# Fitting a minibinder to a bacterial DUF2742 protein

An alanine sits in the middle of this binding site, its small side chain leaving room for a binder helix to lie close. It belongs to a bacterial DUF2742 domain-containing protein, here the target of an 87-residue minibinder.

Target sequence: MASLVSPPGWPAQVRPPDAPDWERSAADWLLDITPPEYRSYPTLRRHVVVLARFAVLHVEAAQLACRRGLSEARAELREVAEPDVVEVAVQTWHQESARLLAQRRAVGLVEEALRGRRFVARL

Starting binder: SPFSFNENETKFALQLILIYAKKGELNDEGFEKIAKIPDENAVELQKRFDKAAAEAKKRGKELTDAEKLALHNEAAQEQLKKYGLDQ

Backbone model:
């Protein structure tokens, strides 16, 4: 019952690398964090390493969207929302950017493990 | 509540984002640094966790969640100071 140890930043929803069934838990999580349409593609359901690559790019696109949202927020929202609402939107993009940084690390670690990378979680 | 590395890493990343936003440096270069700084911090934090866990084991104990949080906060603060980002 002693658990295998996950590397720092590993997603809590995925079993540690090399645990029994860890690749299935990775596939389930990768489908949960990507658009629901990904579930309809047999290639992504059948080939988890391909799904991981799609998920990495999806998260990177979301990071870029947050960066663009932050750079354009006040100009784009000034005419259509109250100033305090615009500031809450900026704060929301700050929070989302931080969440996506952690998610990008998590999906990258899962992809590396699926590609055969071995981790030393503790020395 | 239990210590979560991912939750505290997200809080640290948000702190960095807000610092860079206040400086007017939340641009592509700033985001590259914000991604890099927590990775460097995680290496130092692992060293501190390992040392503290070994000392606790000598006493027949394991690190508590509060001790893990304190180590996280100490390492994060030193990282901010290293980069001149402490307020």
């Amino acid at each position: 019952m002693a658990s295998l140890v996950s590397p720092p930043g590993w997603p809590a929803q995925v079993r540690p690398p090399d645990a029994p069934d860890w690749e299935r838990s990775a596939a389930d999580w990768l489908l949960d964090i990507t658009p629901p349409e990904y579930r309809s593609y047999p290639t992504l359901r059948r080939h988890v390493v391909v799904l991981a690559r799609f998920a990495v790019l999806h998260v990177e696109a979301a990071q870029l969207a947050c960066r663009r949202g932050l750079s354009e927020a006040r100009a784009e929202l000034r005419e259509v929302a109250e100033p305090d609402v615009v500031e809450v939107a900026v704060q929301t993009w700050h929070q989302e950017s931080a969440r996506l940084l952690a998610q990008r690390r998590a999906v990258g670690l899962v992809e590396e493990a699926l590609r055969g990378r071995r981790f030393v979680a503790r020395l | 509540s239990p210590f979560s590395f991912n939750e505290n890493e997200t809080k640290f990343a948000l702190q960095l984002i807000l610092i860079y936003a206040k400086k007017g440096e939340l641009n592509d270069e700033g985001f590259e640094k914000i991604a890099k700084i927590p990775d460097e911090n995680a290496v130092e934090l692992q060293k501190r966790f390992d040392k503290a866990a070994a000392e606790a084991k000598k006493r027949g104990k394991e690190l508590t969640d509060a001790e893990k949080l304190a180590l996280h906060n100490e390492a994060a603060q030193e990282q901010l100071k290293k980069y001149g980002l402490d307020q």

At the start, binder helix 1 lies across target His94, Gln95 and Ala98 and reaches the loop from Pro8 to Trp10. Helix 2 forms salt bridges with target Arg67 and Arg105.

All structures and outcomes here are computed, with no experiment behind them. Each step edits the running best and is compared with it.

## Helices 2 and 3

Problem 1. Binder Pro38, in helix 2, only grazes target Arg105. What does P38L do?

Solution. It brings a large predicted gain and joins the running best. Leu38 rests against target Leu101, as binder Ala13 and Ile17 now do. Binder Glu9 reaches target Ala102, while Asn6 lets go of the target loop. Leucine probably both covers a hydrophobic patch and suits the helix better than proline.

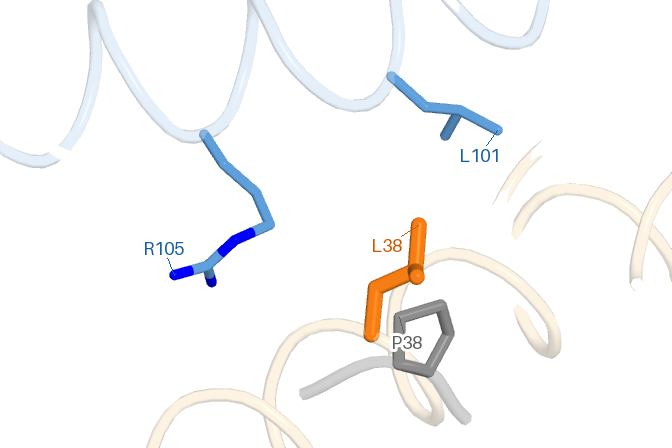
P38L beside target Leu101 and Arg105, with the old side chain gray, the new one orange and target residues blue. Each close-up shows one of several predicted models, with close polar atoms joined by dashes; a bond that most other predictions lack is treated as absent in the text.

Problem 2. Binder Lys57 (helix 2) and Ala76 (helix 3) make no lasting target contact. How do K57E and A76V fare?

Solution. Predicted affinity is essentially unchanged, and neither is kept. The new side chains also stay out of the interface.

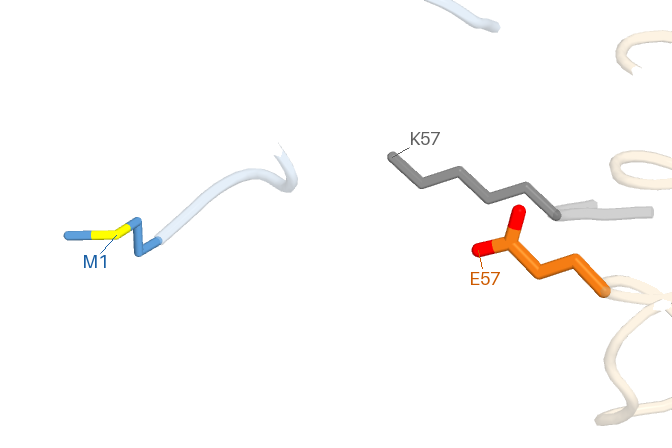
K57E with target Met1.

Problem 3. In helix 2, binder Gln46 touches target Pro8, while Asp50 has no regular partner. What follows from Q46V and D50M?

Solution. The pair comes out behind in the prediction and is dropped. Val46 still meets Pro8, and Met50 adds target Val120 and Leu123, so the contacts do not explain the loss.

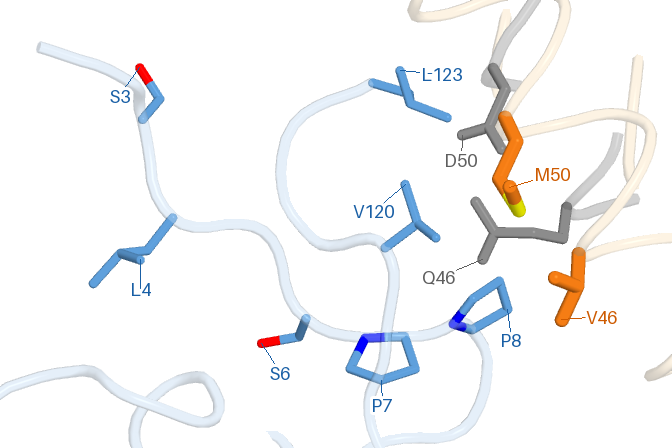
Q46V and D50M with target residues including Pro8, Val120 and Leu123.

Problem 4. Neither Asp50 nor Lys57 of the binder holds onto the target. Do D50V and K57G matter?

Solution. The prediction stays about level, and the running best stands. Neither replacement engages the target.

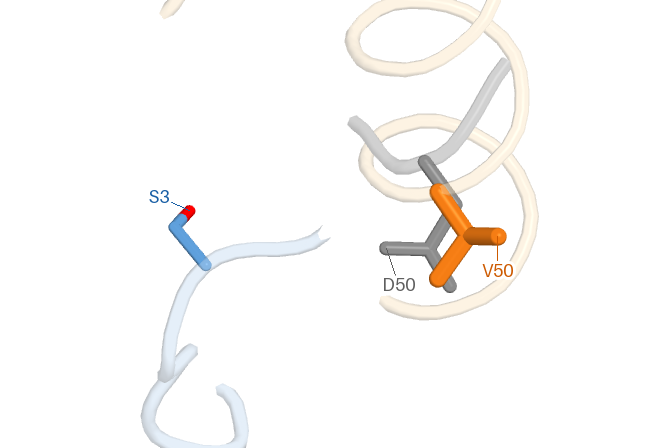
D50V with target Ser3.

Problem 5. In helix 2, binder Ala35 brushes target Leu101, and Phe49 has no persistent target contact. What about A35N with F49K?

Solution. Predicted affinity decreases sharply, so both are discarded. Asn35 only skims Leu101 and Arg105, and Lys49 finds no partner. Polar replacements may disturb the binder's own packing, though either edit could be responsible.

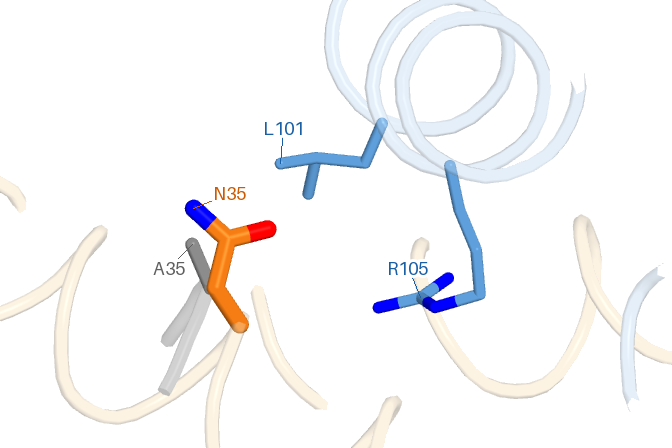
A35N beside target Leu101 and Arg105.

## Helix 1 and the Ala98 patch

Problem 6. Binder Glu9 touches target Ala102 and forms a salt bridge with Arg105. Binder Leu14 covers target His94, Gln95 and Ala98. What do E9D and L14V do?

Solution. They are predicted to weaken binding greatly and are not kept. The binder can no longer be placed reliably, so its new contacts are unknown. Both side chains are shorter, and one or both may fail to reach the target.

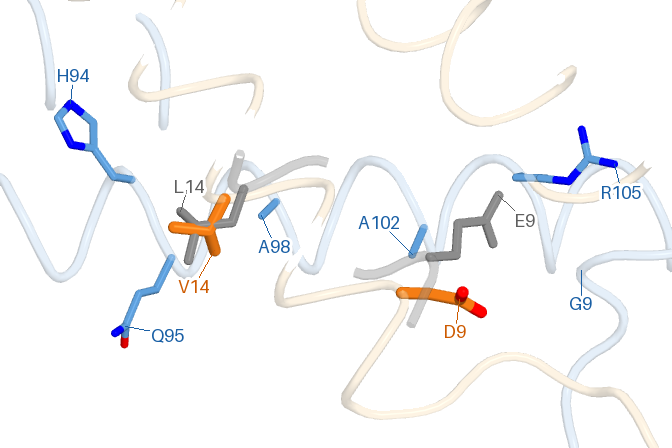
E9D and L14V with target His94, Gln95, Ala98, Ala102 and Arg105.

Problem 7. Binder Glu9 pairs with target Arg105, and its neighbor Thr10 sits on target Ala98. How do E9L and T10V fare?

Solution. This design comes out ahead in the prediction and becomes the running best. Val10 meets Ala98 and Arg99, while Leu9 gives up the salt bridge and merely brushes target Gly9 and Arg105. Binder Asn6 regains Gly9 and its hydrogen bond to the Trp10 backbone, and binder Ala42 meets Arg105. Nonpolar packing seems to outweigh the lost charge pair.

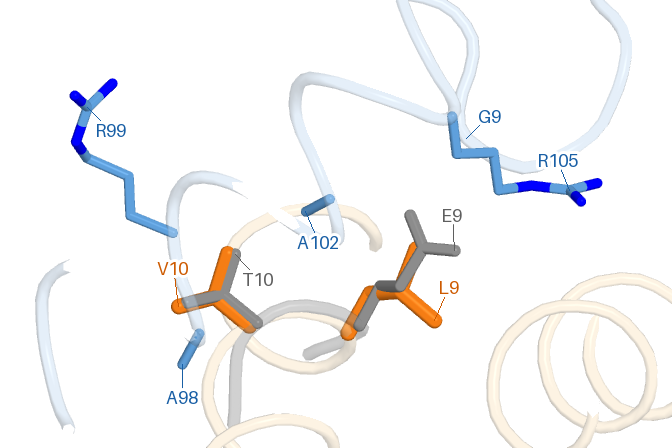
E9L and T10V with target Gly9, Ala98, Arg99, Ala102 and Arg105.

Problem 8. Binder Val10 lies against target Ala98 and Arg99. What happens with V10T alone?

Solution. The result is a predicted loss, so valine stays. Thr10 touches the same residues, and binder Leu9 picks up target Ala102. Threonine resembles valine in shape but swaps a methyl for a hydroxyl, which is probably costly to bury here.

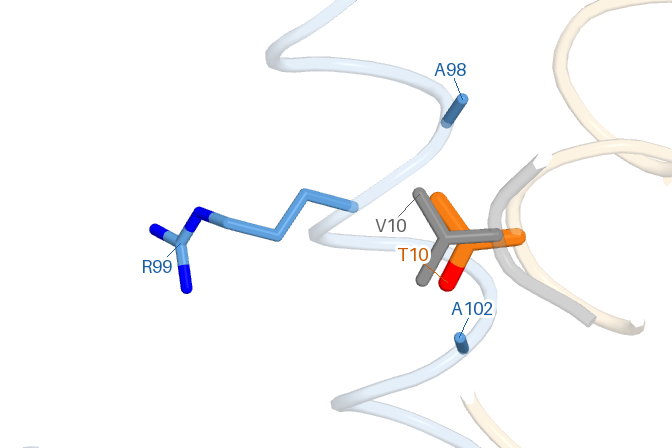
V10T with target Ala98, Arg99 and Ala102.

Problem 9. With binder Val10 on that same patch and Phe49 still unengaged, what does combining V10T with F49Y do?

Solution. Predicted affinity decreases, and the pair is set aside. Thr10 keeps Ala98 and Arg99, while Tyr49 makes no lasting contact. Given step 8, threonine is the likely cause.

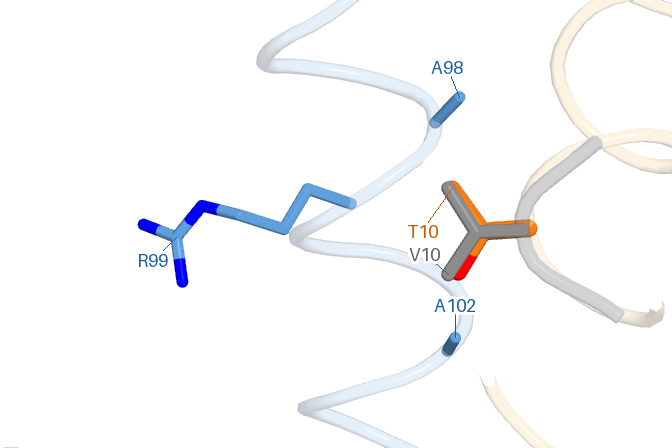
V10T beside target Ala98, Arg99 and Ala102.

## The central patch and its flanks

Problem 10. Binder Phe49 and His72, the latter in helix 3, lack regular target partners. What comes of F49Y and H72F?

Solution. Predicted binding hardly moves, and neither edit is adopted. Tyr49 reaches target Leu4 and binder Leu9 gains Ala102, but binder Ala42 loses Arg105. These shifts may be minor or may cancel.

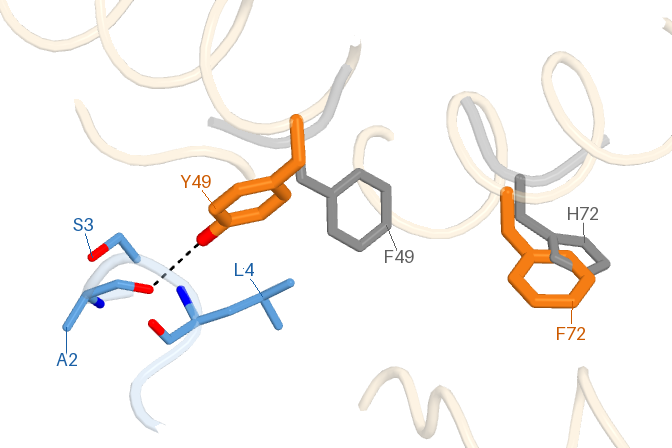
F49Y and H72F with target Ala2, Ser3 and Leu4, the old binder overlaid on the new pose.

Problem 11. Binder Val10 contacts target Ala98 and Arg99, while Leu26, in a binder loop, grazes target Leu70 and His94. What do V10Q and L26H do?

Solution. A large predicted loss rules them out. Gln10 retains both neighbors, and His26 only brushes Leu70. Polarity at position 10 may again be costly, but the loop edit could contribute as much or more.

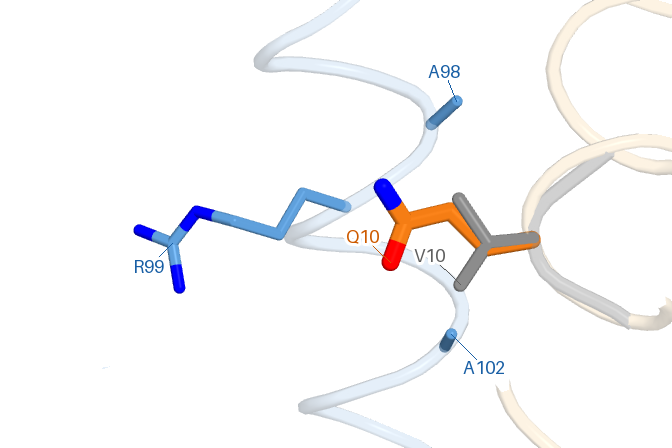
V10Q with target Ala98, Arg99 and Ala102.

Problem 12. Binder Ala42, in helix 2, touches target Arg105. How does A42L fare?

Solution. It roughly ties in the prediction and is not carried forward. Leu42 keeps Arg105 and reaches target Pro8, as does binder Leu45, and the backbone of binder Ala35 hydrogen-bonds to Arg105. However, binder Asn6 loses Gly9 and Trp10, so one hold on the loop appears to replace another.

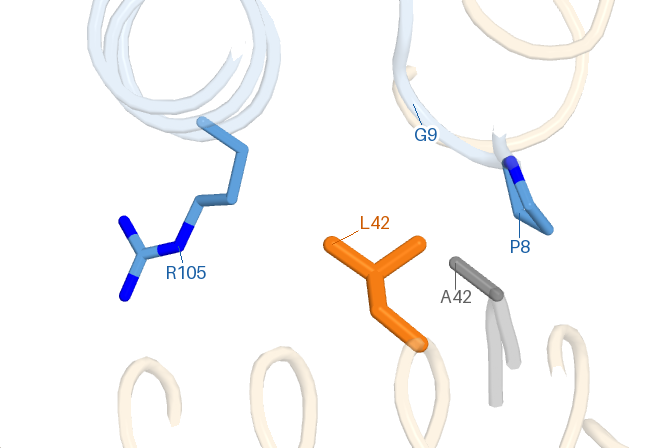
A42L with target Pro8, Gly9 and Arg105.

Problem 13. Binder Ile17, in helix 1, nestles among target His94, Ser97, Ala98 and Leu101, and Leu26 skims Leu70 and His94. What follows from I17M and L26T?

Solution. Together they are predicted to impair binding severely and are dropped. Met17 loses His94, Thr26 has no regular partner, and binder Phe31 loses Ser97. Branched hydrophobic side chains may seal this region better, though the two effects cannot be separated.

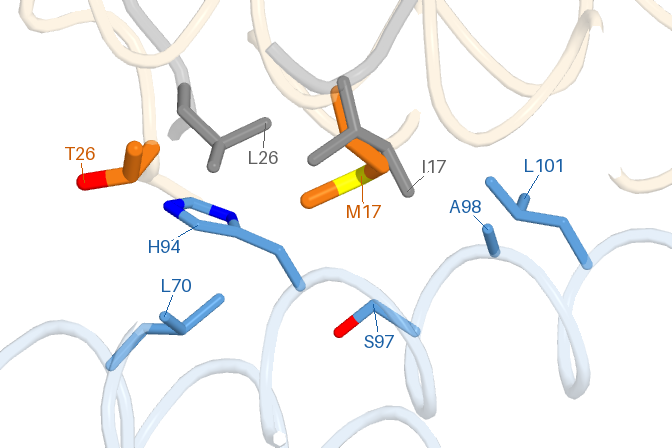
I17M and L26T with target Leu70, His94, Ser97, Ala98 and Leu101.

## Along helix 2, from target Leu4 to Arg67

Problem 14. Binder Leu45 and Phe49 make no consistent contact with the target. What do L45F and F49Y do?

Solution. They are predicted to strengthen binding, and both enter the running best. Phe45 lies against target Leu4 and Pro8, and Tyr49 also meets Leu4. Binder Asn6 adds a hydrogen bond to the Gly9 backbone and Leu9 gains Ala102, while Ala42 loses Arg105. The rings plausibly give the target loop a broad nonpolar surface to rest on.

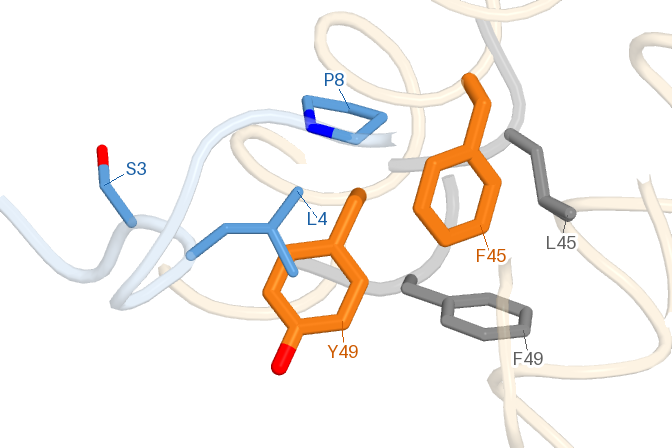
L45F and F49Y with target Ser3, Leu4 and Pro8.

Problem 15. Binder Phe31 touches target Arg67, Leu70 and Ser97. What is the effect of F31L?

Solution. The edit comes out behind in the prediction, so phenylalanine remains. Leu31 keeps only Arg67, and binder Phe45 loses Leu4. Leucine is probably too small to span this patch.

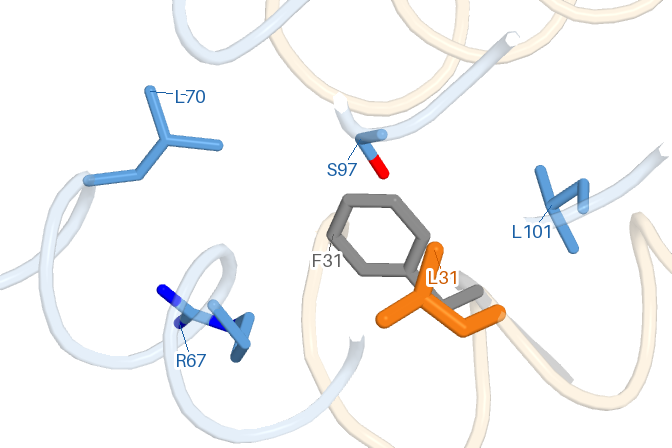
F31L with target Arg67, Leu70, Ser97 and Leu101.

Problem 16. Binder Tyr49 rests on target Leu4, and Glu62, in a binder loop, has no target partner. How do Y49F and E62P fare?

Solution. Predicted affinity holds about steady, leaving the running best in place. Phe49 still meets Leu4, and Pro62 stays out of the interface. The hydroxyl seems dispensable, which with step 10 suggests, without isolating it, that Phe45 matters more in step 14.

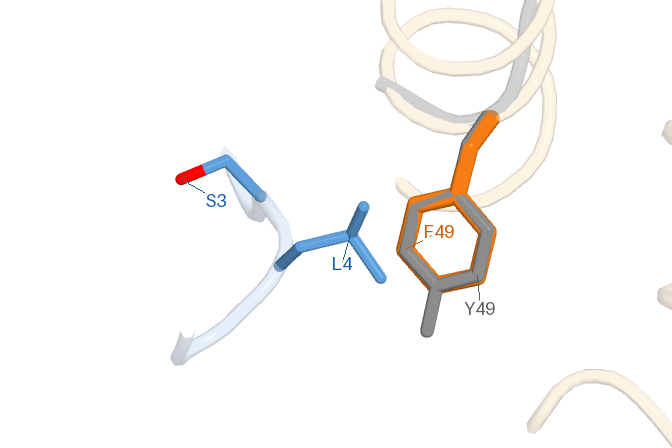
Y49F with target Ser3 and Leu4.

## The whole interface

The overall best is the design from step 14. It carries E9L, T10V, P38L, L45F and F49Y, and comes out far ahead of the start in the prediction.

Final binder: SPFSFNENLVKFALQLILIYAKKGELNDEGFEKIAKILDENAVEFQKRYDKAAAEAKKRGKELTDAEKLALHNEAAQEQLKKYGLDQ

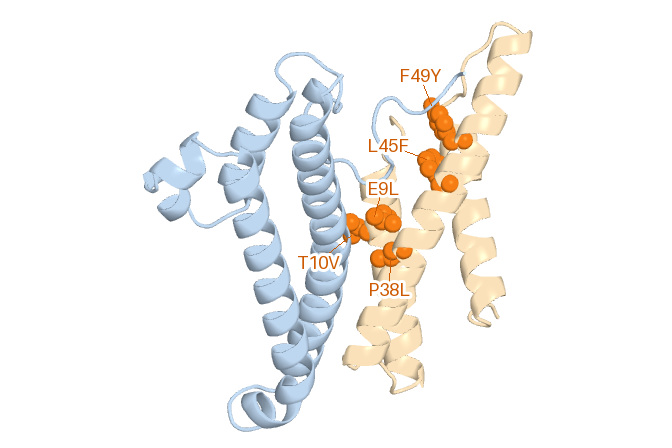
The final complex, with the target pale blue, the binder pale orange and side chains that differ from the start as orange spheres.

The predictions favor nonpolar cover for the target helix from His94 to Ala102. The clearest preferences are binder Leu38 on target Leu101 and valine over threonine at binder position 10. Leu14, Ile17 and Leu26 also look worth keeping, although that evidence comes from paired edits.

On the flanks, they favor aromatic rings: binder Phe31 across target Arg67, Leu70 and Ser97, Phe45 on Leu4 and Pro8, and either tyrosine or phenylalanine at position 49. Binder Asp28 and Asp39 form salt bridges with Arg67 and Arg105, and Asn6 hydrogen-bonds to the target loop, though no step edits these three.

The predictions disfavor shrinking the central hydrophobic side chains or making them polar, and they do not reliably reward extra contacts at the edge of the site.